Biochemist: A lone glutamine stands among the alanines and leucines of the binding site on this target, a bacterial DUF721 domain-containing protein.

The target sequence is: MRSLRELLERAAPPGVLEAARVLQAWEKVAGEDGLRADAEYRSGRLVLSASTSADAQELALRSESLRRRVNQHLGAEVVRELRVRSGTAR

The starting nanobody is: QVQLVESGGGLAQAGGSLRLSCAASGRDLSLYLTAWFRQPPGKEREFVAAGTANNRNPYYADSVKGRFTISRDNAKNTVYLQMNSLKPEDTAVYYCAALESILSPSRDDLGYWGQGTQVTVSS

Here is the predicted structure of the unmutated complex.
Amino acid sequence: MRSLRELLERAAPPGVLEAARVLQAWEKVAGEDGLRADAEYRSGRLVLSASTSADAQELALRSESLRRRVNQHLGAEVVRELRVRSGTAR
Amino acid sequence: QVQLVESGGGLAQAGGSLRLSCAASGRDLSLYLTAWFRQPPGKEREFVAAGTANNRNPYYADSVKGRFTISRDNAKNTVYLQMNSLKPEDTAVYYCAALESILSPSRDDLGYWGQGTQVTVSS
């Protein structure tokens, strides 16, 4: 019987496992810093949505550091761009 | 150790709706990839939907996109599959699954499956 990982690799749309890995890594980085933001990921782009403009500005100032730390947890340069918006992500 | 229990299956008419639930016990699913698979009669288990810790990054098989919605309620440690506009080809045993440690890729990753719930859609 194939493992769940193997089934996801073979049967799920491309990028499902990559997105799950990136979002788990983000949750780890966010937890280390006490940050709260909704996250979405597709094809190398991680988008963070903060509830206020002030929170979004702080995240944006730290965006390169956050991107690097997420990639450190992943062991590779998976996230190529980190974007920040204020409000609910679409 | 995580135990997954599906519920909400049954008989529906074409065009109808069902909501499947997957209650988890043992551990909080907050960092798990959760997924729904289905096995139609005489066919291999196929992917339906997947979601992560929040409700913002769902993935769907093309055959269910626009009709099914995966979601979760973290307070209840429960994942849902809302199934609308049901078709006879949606008839299958539906399985909930969770993958624990995706950051440490290994062939022995801890994946968990429920026992399945039957969905039958009559024409």

How do they meet?

Structural biologist: Every structure and binding change here is computed, with no measurement to confirm it. Numbering runs sequentially along each chain, so that glutamine is target Q24, met by the binder's CDR1 and CDR3 loops. Framework aromatics cover target L4, L7 and L8, while CDR2 reaches the target's strand from D38 to Y41. Each mutant builds on the template, the best design so far, which changes only upon a predicted improvement.

Biochemist: Take L to W at position 33, L to T at 99 and P to W at 105. Binder L33 touches target V16 and A20, binder L99 touches target L4, and the proline has no steady partner. How does binding shift, if at all?

Structural biologist: It shifts downward in the prediction. Both tryptophans reach target L8, and the threonine keeps target L4, but binder L31 loses its backbone hydrogen bond to target Q24. The added bulk may unsettle the fit.

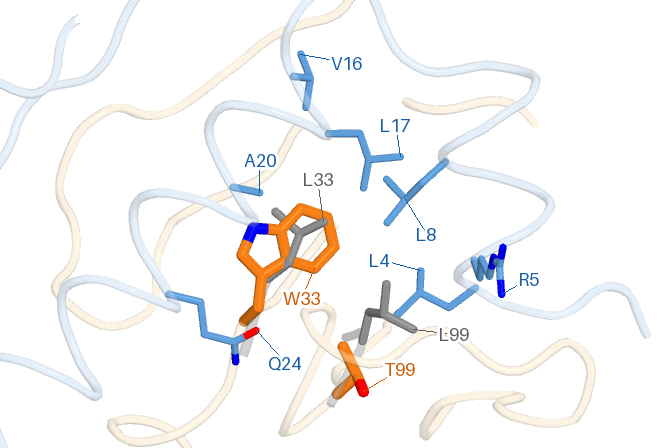
L to W at 33 and L to T at 99, with old side chains gray, new ones orange and target residues, including L4, L8 and A20, blue. The close-ups each come from a single predicted structure, whose polar contacts are dashed; the discussion ignores those that don't recur across predictions.

Biochemist: Next come E to Y at position 100, S to E at 101 and I to L at 102. Only the isoleucine has steady contacts, with target A20, R21 and Q24. This would impair recognition. True?

Structural biologist: Not true; predicted recognition stays steady. The tyrosine and glutamate only graze the target, while binder L102 keeps the backbone hydrogen bond to target Q24, which may suffice.

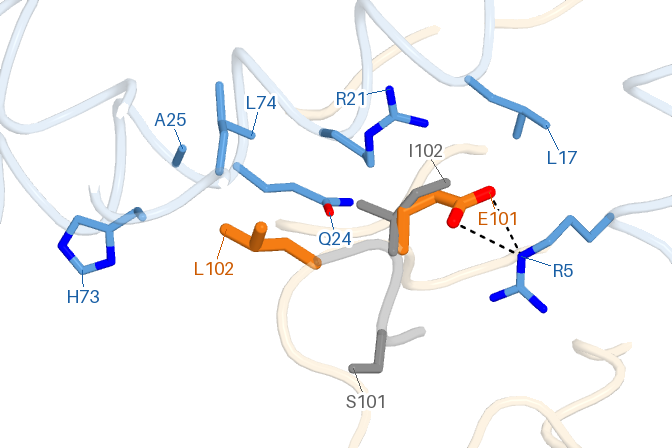
I to L at 102 and S to E at 101, with target R5, R21 and Q24.

Biochemist: Consider Y to H at position 59, L to I at 103 and G to Y at 111. The tyrosine covers target G15, V16 and A19, the leucine meets target R21, Q24 and A25, and the glycine brushes target L4. A step backward?

Structural biologist: Yes, predicted binding worsens greatly. No reliable arrangement of the complex emerges, so contacts cannot say which substitution is responsible.

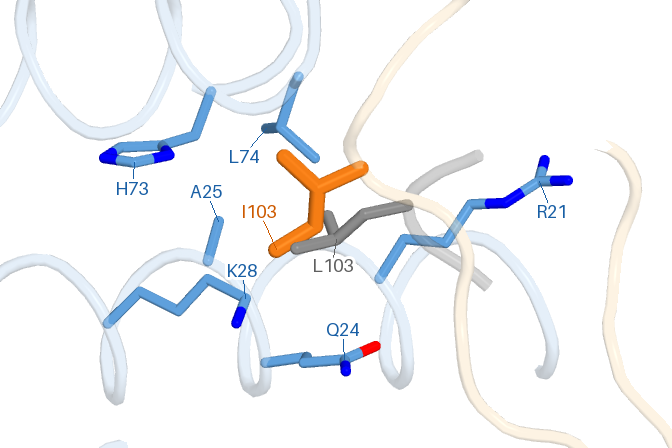
L to I at 103, with target R21, Q24 and A25.

Biochemist: Binder T52 rests on target A20 and L23. How does binding shift with T to L at position 52?

Structural biologist: It isn't predicted to shift. Leucine rests on the same nonpolar residues, apparently fitting without adding much.

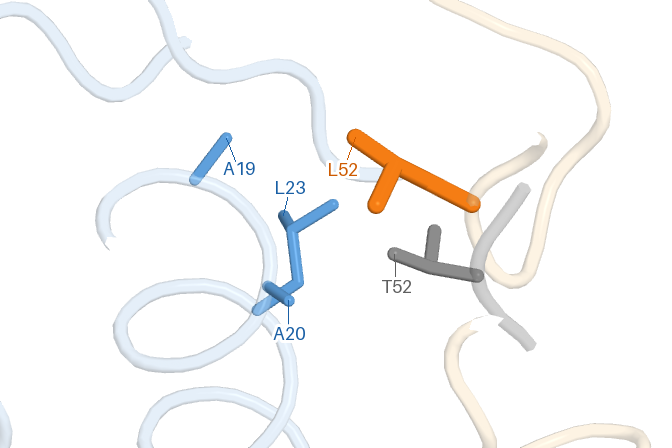
T to L at 52, with target A19, A20 and L23.

Biochemist: Binder N54 hydrogen-bonds to the backbone of target A39. N to V at position 54 would impair recognition. True?

Structural biologist: Not true; modelled recognition holds level. Valine lies against target L23 and E27 and bonds to target A39 through its own backbone, perhaps offsetting the lost amide.

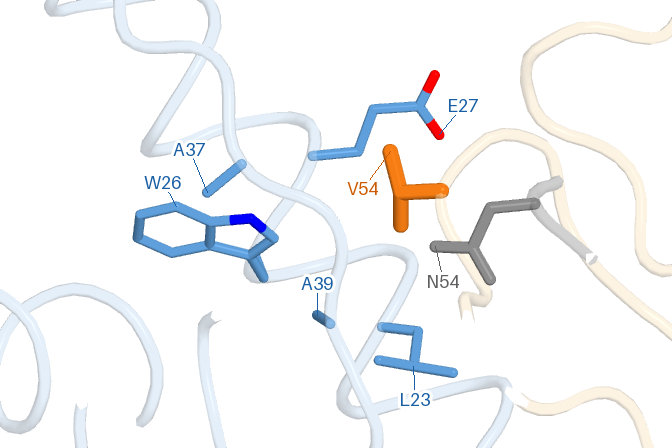
N to V at 54, with target L23, E27 and A39.

Biochemist: Now combine T to L at position 52, I to F at 102 and L to F at 103. The old residues line the target helix from A20 to A25. Is that a step backward?

Structural biologist: No, the prediction is more like standing still. Binder L52 adds target A19, and binder F103 reaches target K28 and H73, but binder F102 hardly touches the helix. Gains and losses may cancel.

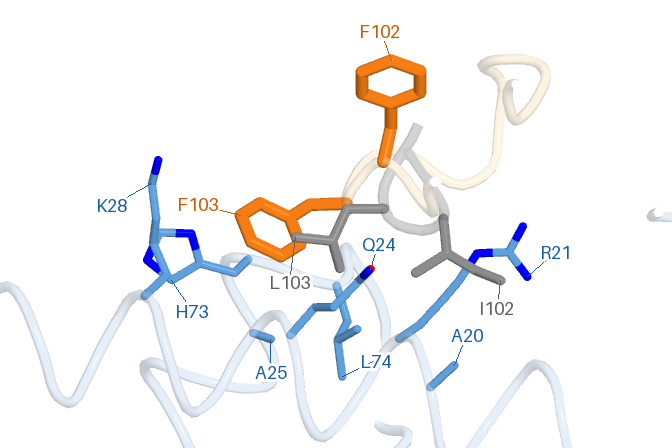
L to F at 103 and I to F at 102, with target Q24, K28 and H73.

Biochemist: What about L to K at position 33, S to P at 101 and L to H at 103? The first leucine meets target V16 and A20, the second target R21, Q24 and A25, and the serine nothing steadily. Does binding shift?

Structural biologist: It shifts sharply downward in the prediction, leaving no trustworthy pose to inspect. Polar groups on a greasy surface or a kinked loop could be responsible, but that is conjecture.

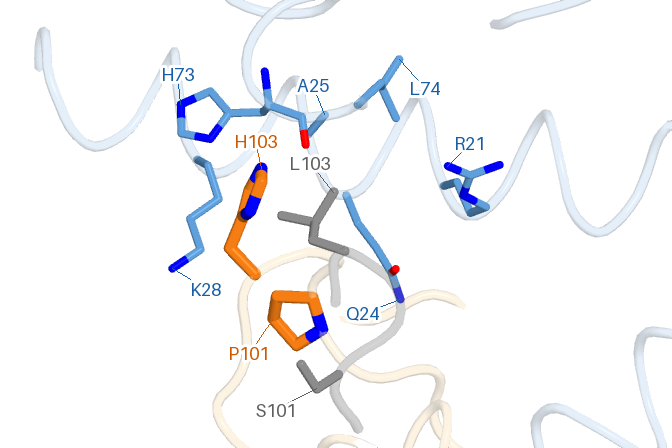
L to H at 103 and S to P at 101, with target R21, Q24 and A25.

Biochemist: Binder Y32 only skims target Q24. Would Y to P at position 32 be a step backward?

Structural biologist: No, a predicted step forward, and this becomes the template. Proline settles against target Q24. Binder L31 loses its backbone hydrogen bond there, while binder L103 gains one to target R21. Proline restricts the backbone and may hold CDR1 in a shape that suits the helix.

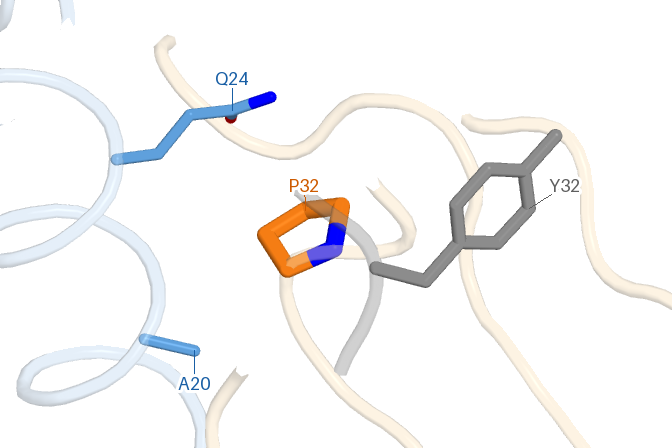
Y to P at 32, with target A20 and Q24.

Biochemist: Next are I to V at position 102 and R to P at 107. The isoleucine touches target A20 and R21, with backbone bonds to target R21 and Q24; the arginine has no steady partner. How does binding shift?

Structural biologist: Predicted binding shifts upward, and both substitutions join the template. Valine keeps those contacts and also nestles against target Q24, while proline stays off the target. A snugger side chain or a stiffer CDR3 could explain it, and the two cannot be separated here.

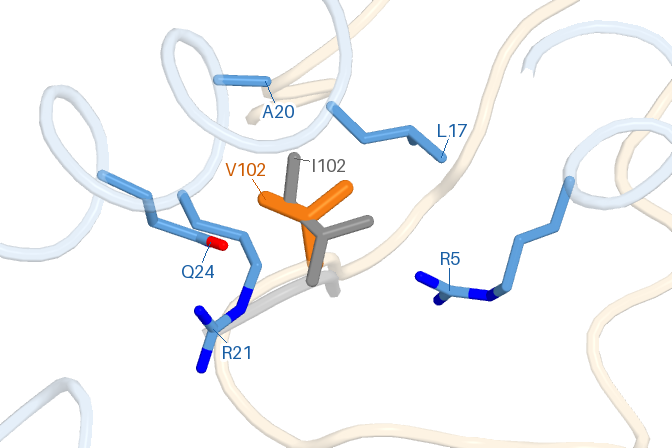
I to V at 102, with target A20, R21 and Q24.

Biochemist: Binder Y59 now covers target P13, G15, V16 and A19 and hydrogen-bonds to that glycine's backbone. Y to L at position 59 would impair recognition. True?

Structural biologist: True, predicted recognition is severely impaired. Leucine retains only target V16. It lacks both the broad ring and the hydroxyl, which probably let tyrosine span this junction of loop and helix.

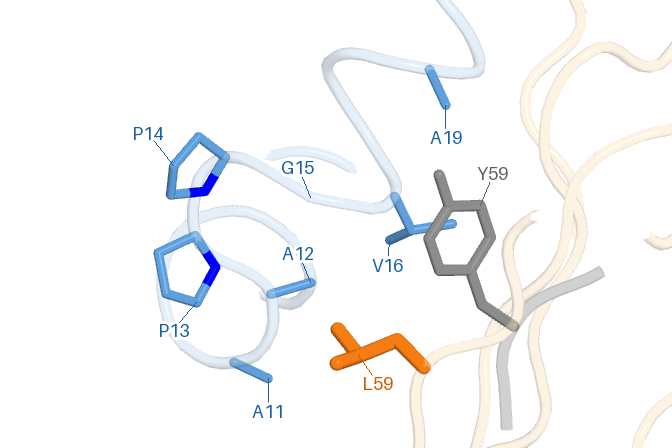
Y to L at 59, with target P13, G15, V16 and A19.

Biochemist: Binder S104 just brushes target R5. Would S to D at position 104 be a step backward?

Structural biologist: No, computed binding stands still. Aspartate finds no lasting partner, so its charge presumably faces water.

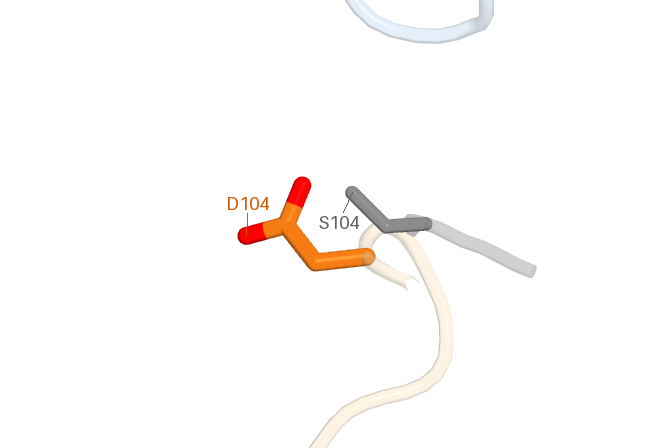
S to D at 104, with no target residue close enough to draw.

Biochemist: Take T to L at position 52, A to G at 53 and S to D at 101. The threonine touches target A19, A20 and L23, the alanine nothing steadily, and the serine grazes target R5 and Q24. Any shift?

Structural biologist: It shifts upward in the prediction, and all three enter the template. Leucine keeps the same partners. Aspartate hydrogen-bonds to target Q24 and, through its backbone, to target R5. Since the leucine alone is neutral on the starting design, the gain may come from these bonds, glycine's flexibility or the combination.

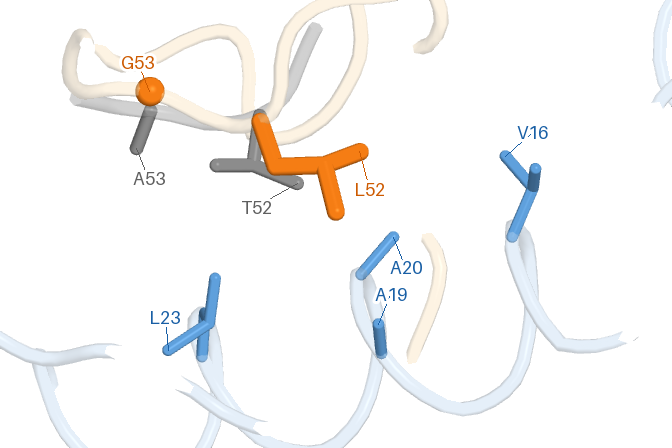
T to L at 52 and A to G at 53, with target A19, A20 and L23.

Biochemist: Binder L33 now sits against target L8 and A20. L to Y at position 33 would impair recognition. True?

Structural biologist: True, and the predicted loss is large. Tyrosine keeps only target A20, and binder L110 loses its backbone bond to target L4. As with the tryptophan mutant, a large ring may not fit here.

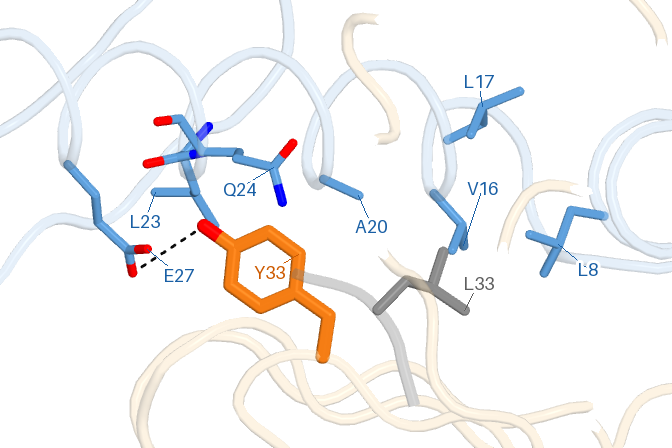
L to Y at 33, with target L8, V16 and A20.

Biochemist: Consider L to Y at position 103 and D to I at 109. The leucine lies along target R21, Q24, A25 and K28, and the aspartate forms a salt bridge with target R5. A step backward?

Structural biologist: Yes, modelled binding worsens. Tyrosine reaches target H73 but gives up target R21 and a backbone bond to target Q24, while isoleucine has no steady contact. An earlier mutant loses that salt bridge at no predicted cost, so the bridge alone may not explain this.

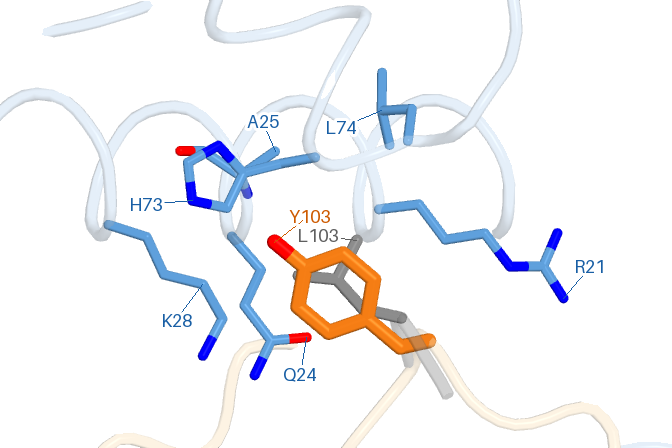
L to Y at 103, with target Q24, K28 and H73.

Biochemist: Now N to L at position 54, V to H at 102 and L to W at 103. The asparagine bonds to target A39, and the other two hold target R21 and Q24. How does binding shift?

Structural biologist: Predicted binding shifts steeply downward. Tryptophan reaches target H73 and L74, but histidine keeps only target R21, and the new leucine finds no partner. Losing this CDR3 segment's backbone bonds to target R21 and Q24 probably contributes.

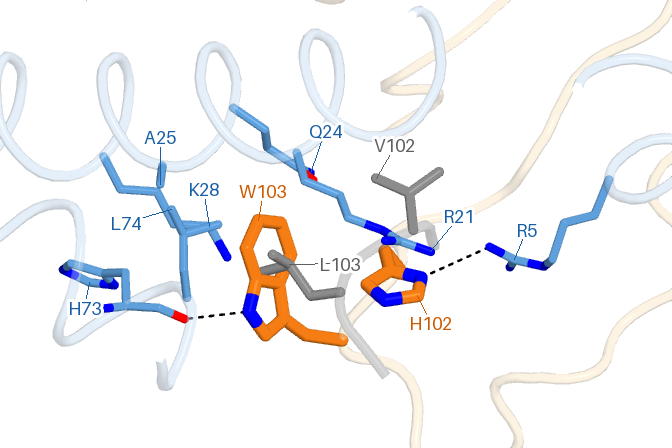
L to W at 103 and V to H at 102, with the old binder laid onto the new pose beside target R21, Q24 and H73.

Biochemist: Then N to F at position 57, A to D at 98 and L to T at 110. The asparagine bonds to the backbone of target A39 and Y41, the alanine skims target L4, and the leucine touches target M1 and S3. Recognition would suffer. True?

Structural biologist: True, it is predicted to suffer badly. Phenylalanine leans on target A39 and E40 without those bonds, threonine disengages, and aspartate still only skims target L4. Both a loosened strand and a charge beside leucine could be costly.

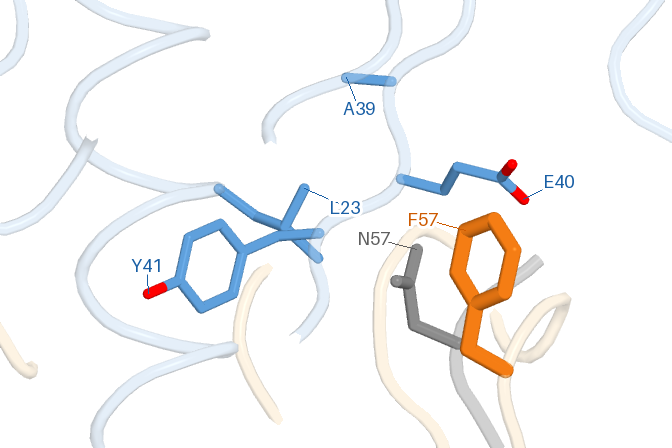
N to F at 57, with target A39, E40 and Y41.

Biochemist: Take P to L at position 32, L to K at 52 and V to E at 102. The proline touches target Q24, the leucine target A19, A20 and L23, and the valine target A20, R21 and Q24. A step backward?

Structural biologist: Yes, computed binding worsens greatly. Glutamate forms a salt bridge with target R21, but both it and the new leucine lose target Q24, and lysine brings charge to a nonpolar patch. The bridge seemingly cannot repay the lost fit.

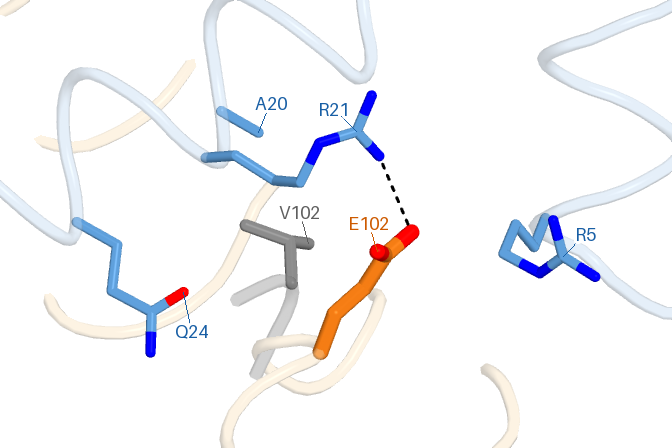
V to E at 102, with target A20, R21 and Q24.

Biochemist: Pair P to L at position 32 with A to I at 50. The proline rests on target Q24, and the alanine grazes target V16. Does binding shift?

Structural biologist: It shifts far downward in the prediction. The new leucine again misses the target. Isoleucine meets target L8 and V16, while binder L33 loses target L8. Crowding, the missing proline or both may be responsible.

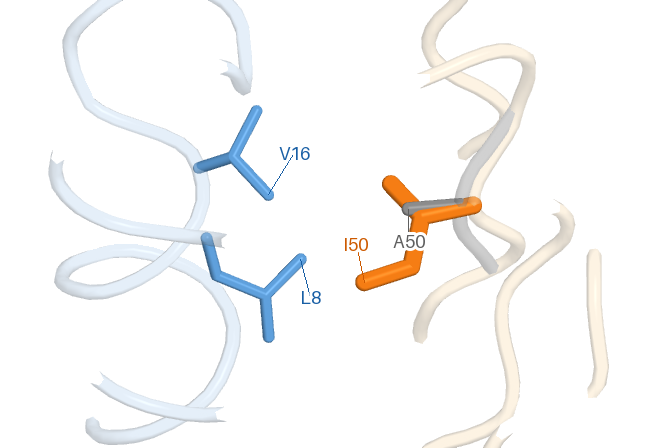
A to I at 50, with target L8 and V16.

Biochemist: Consider L to Y at position 52 and V to K at 102. The leucine covers target A19, A20 and L23, and the valine target A20, R21 and Q24. This would impair recognition. True?

Structural biologist: True, predicted recognition falls heavily. Tyrosine keeps its patch and bonds to the backbone of target V16, but lysine scarcely reaches the helix, and binder D101 loses its bond to target Q24. A long, positive side chain probably sits poorly near target R21.

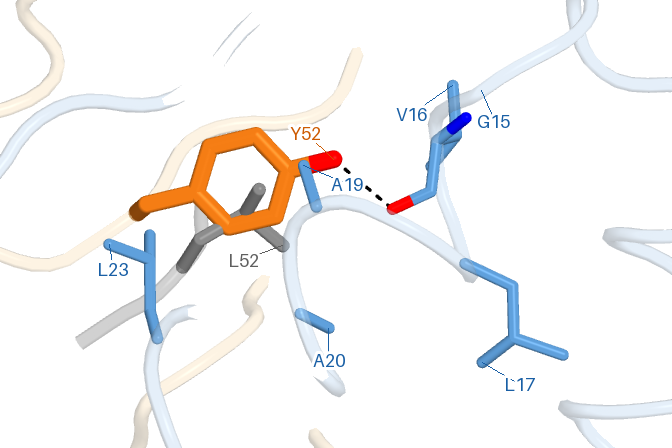
L to Y at 52, with target V16, A19, A20 and L23.

Biochemist: Which design comes out best overall?

Structural biologist: The template carrying P32, L52, G53, D101, V102 and P107. It is predicted to bind far better than the start, with a confidently modelled interface.

Its sequence is: QVQLVESGGGLAQAGGSLRLSCAASGRDLSLPLTAWFRQPPGKEREFVAAGLGNNRNPYYADSVKGRFTISRDNAKNTVYLQMNSLKPEDTAVYYCAALEDVLSPSPDDLGYWGQGTQVTVSS

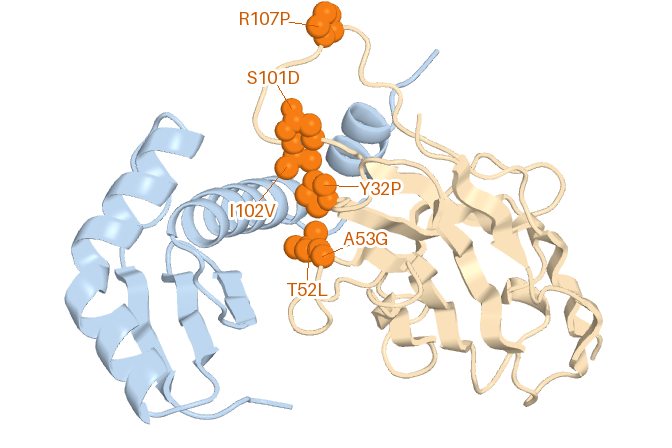
The whole final complex, with the target pale blue, the binder pale orange and side chains that differ from the start as orange spheres.

Biochemist: So what does this target want from a binder?

Structural biologist: The predictions favor compact nonpolar side chains along the target helix, at binder P32, L33 and V102, with CDR3 hydrogen bonds to target R21 and Q24. Binder position 52 accepts threonine or leucine, and 103 favors leucine, though phenylalanine passes in one combination. Single substitutions most directly support binder P32, L33 and the aromatic Y59, whereas G53, D101, V102 and P107 are supported only in groups.

Binder F37, F47 and W113, never varied, cover the target's N-terminal leucines, while binder R56 and N57 offer charge and hydrogen bonds to the acidic strand. The predictions argue against large rings at binder position 33, replacing the tyrosine at 59 and, less directly, charge at 102 or bulk at 50. They also disfavor reaching for new contacts at the expense of the CDR3 backbone's hold on target Q24.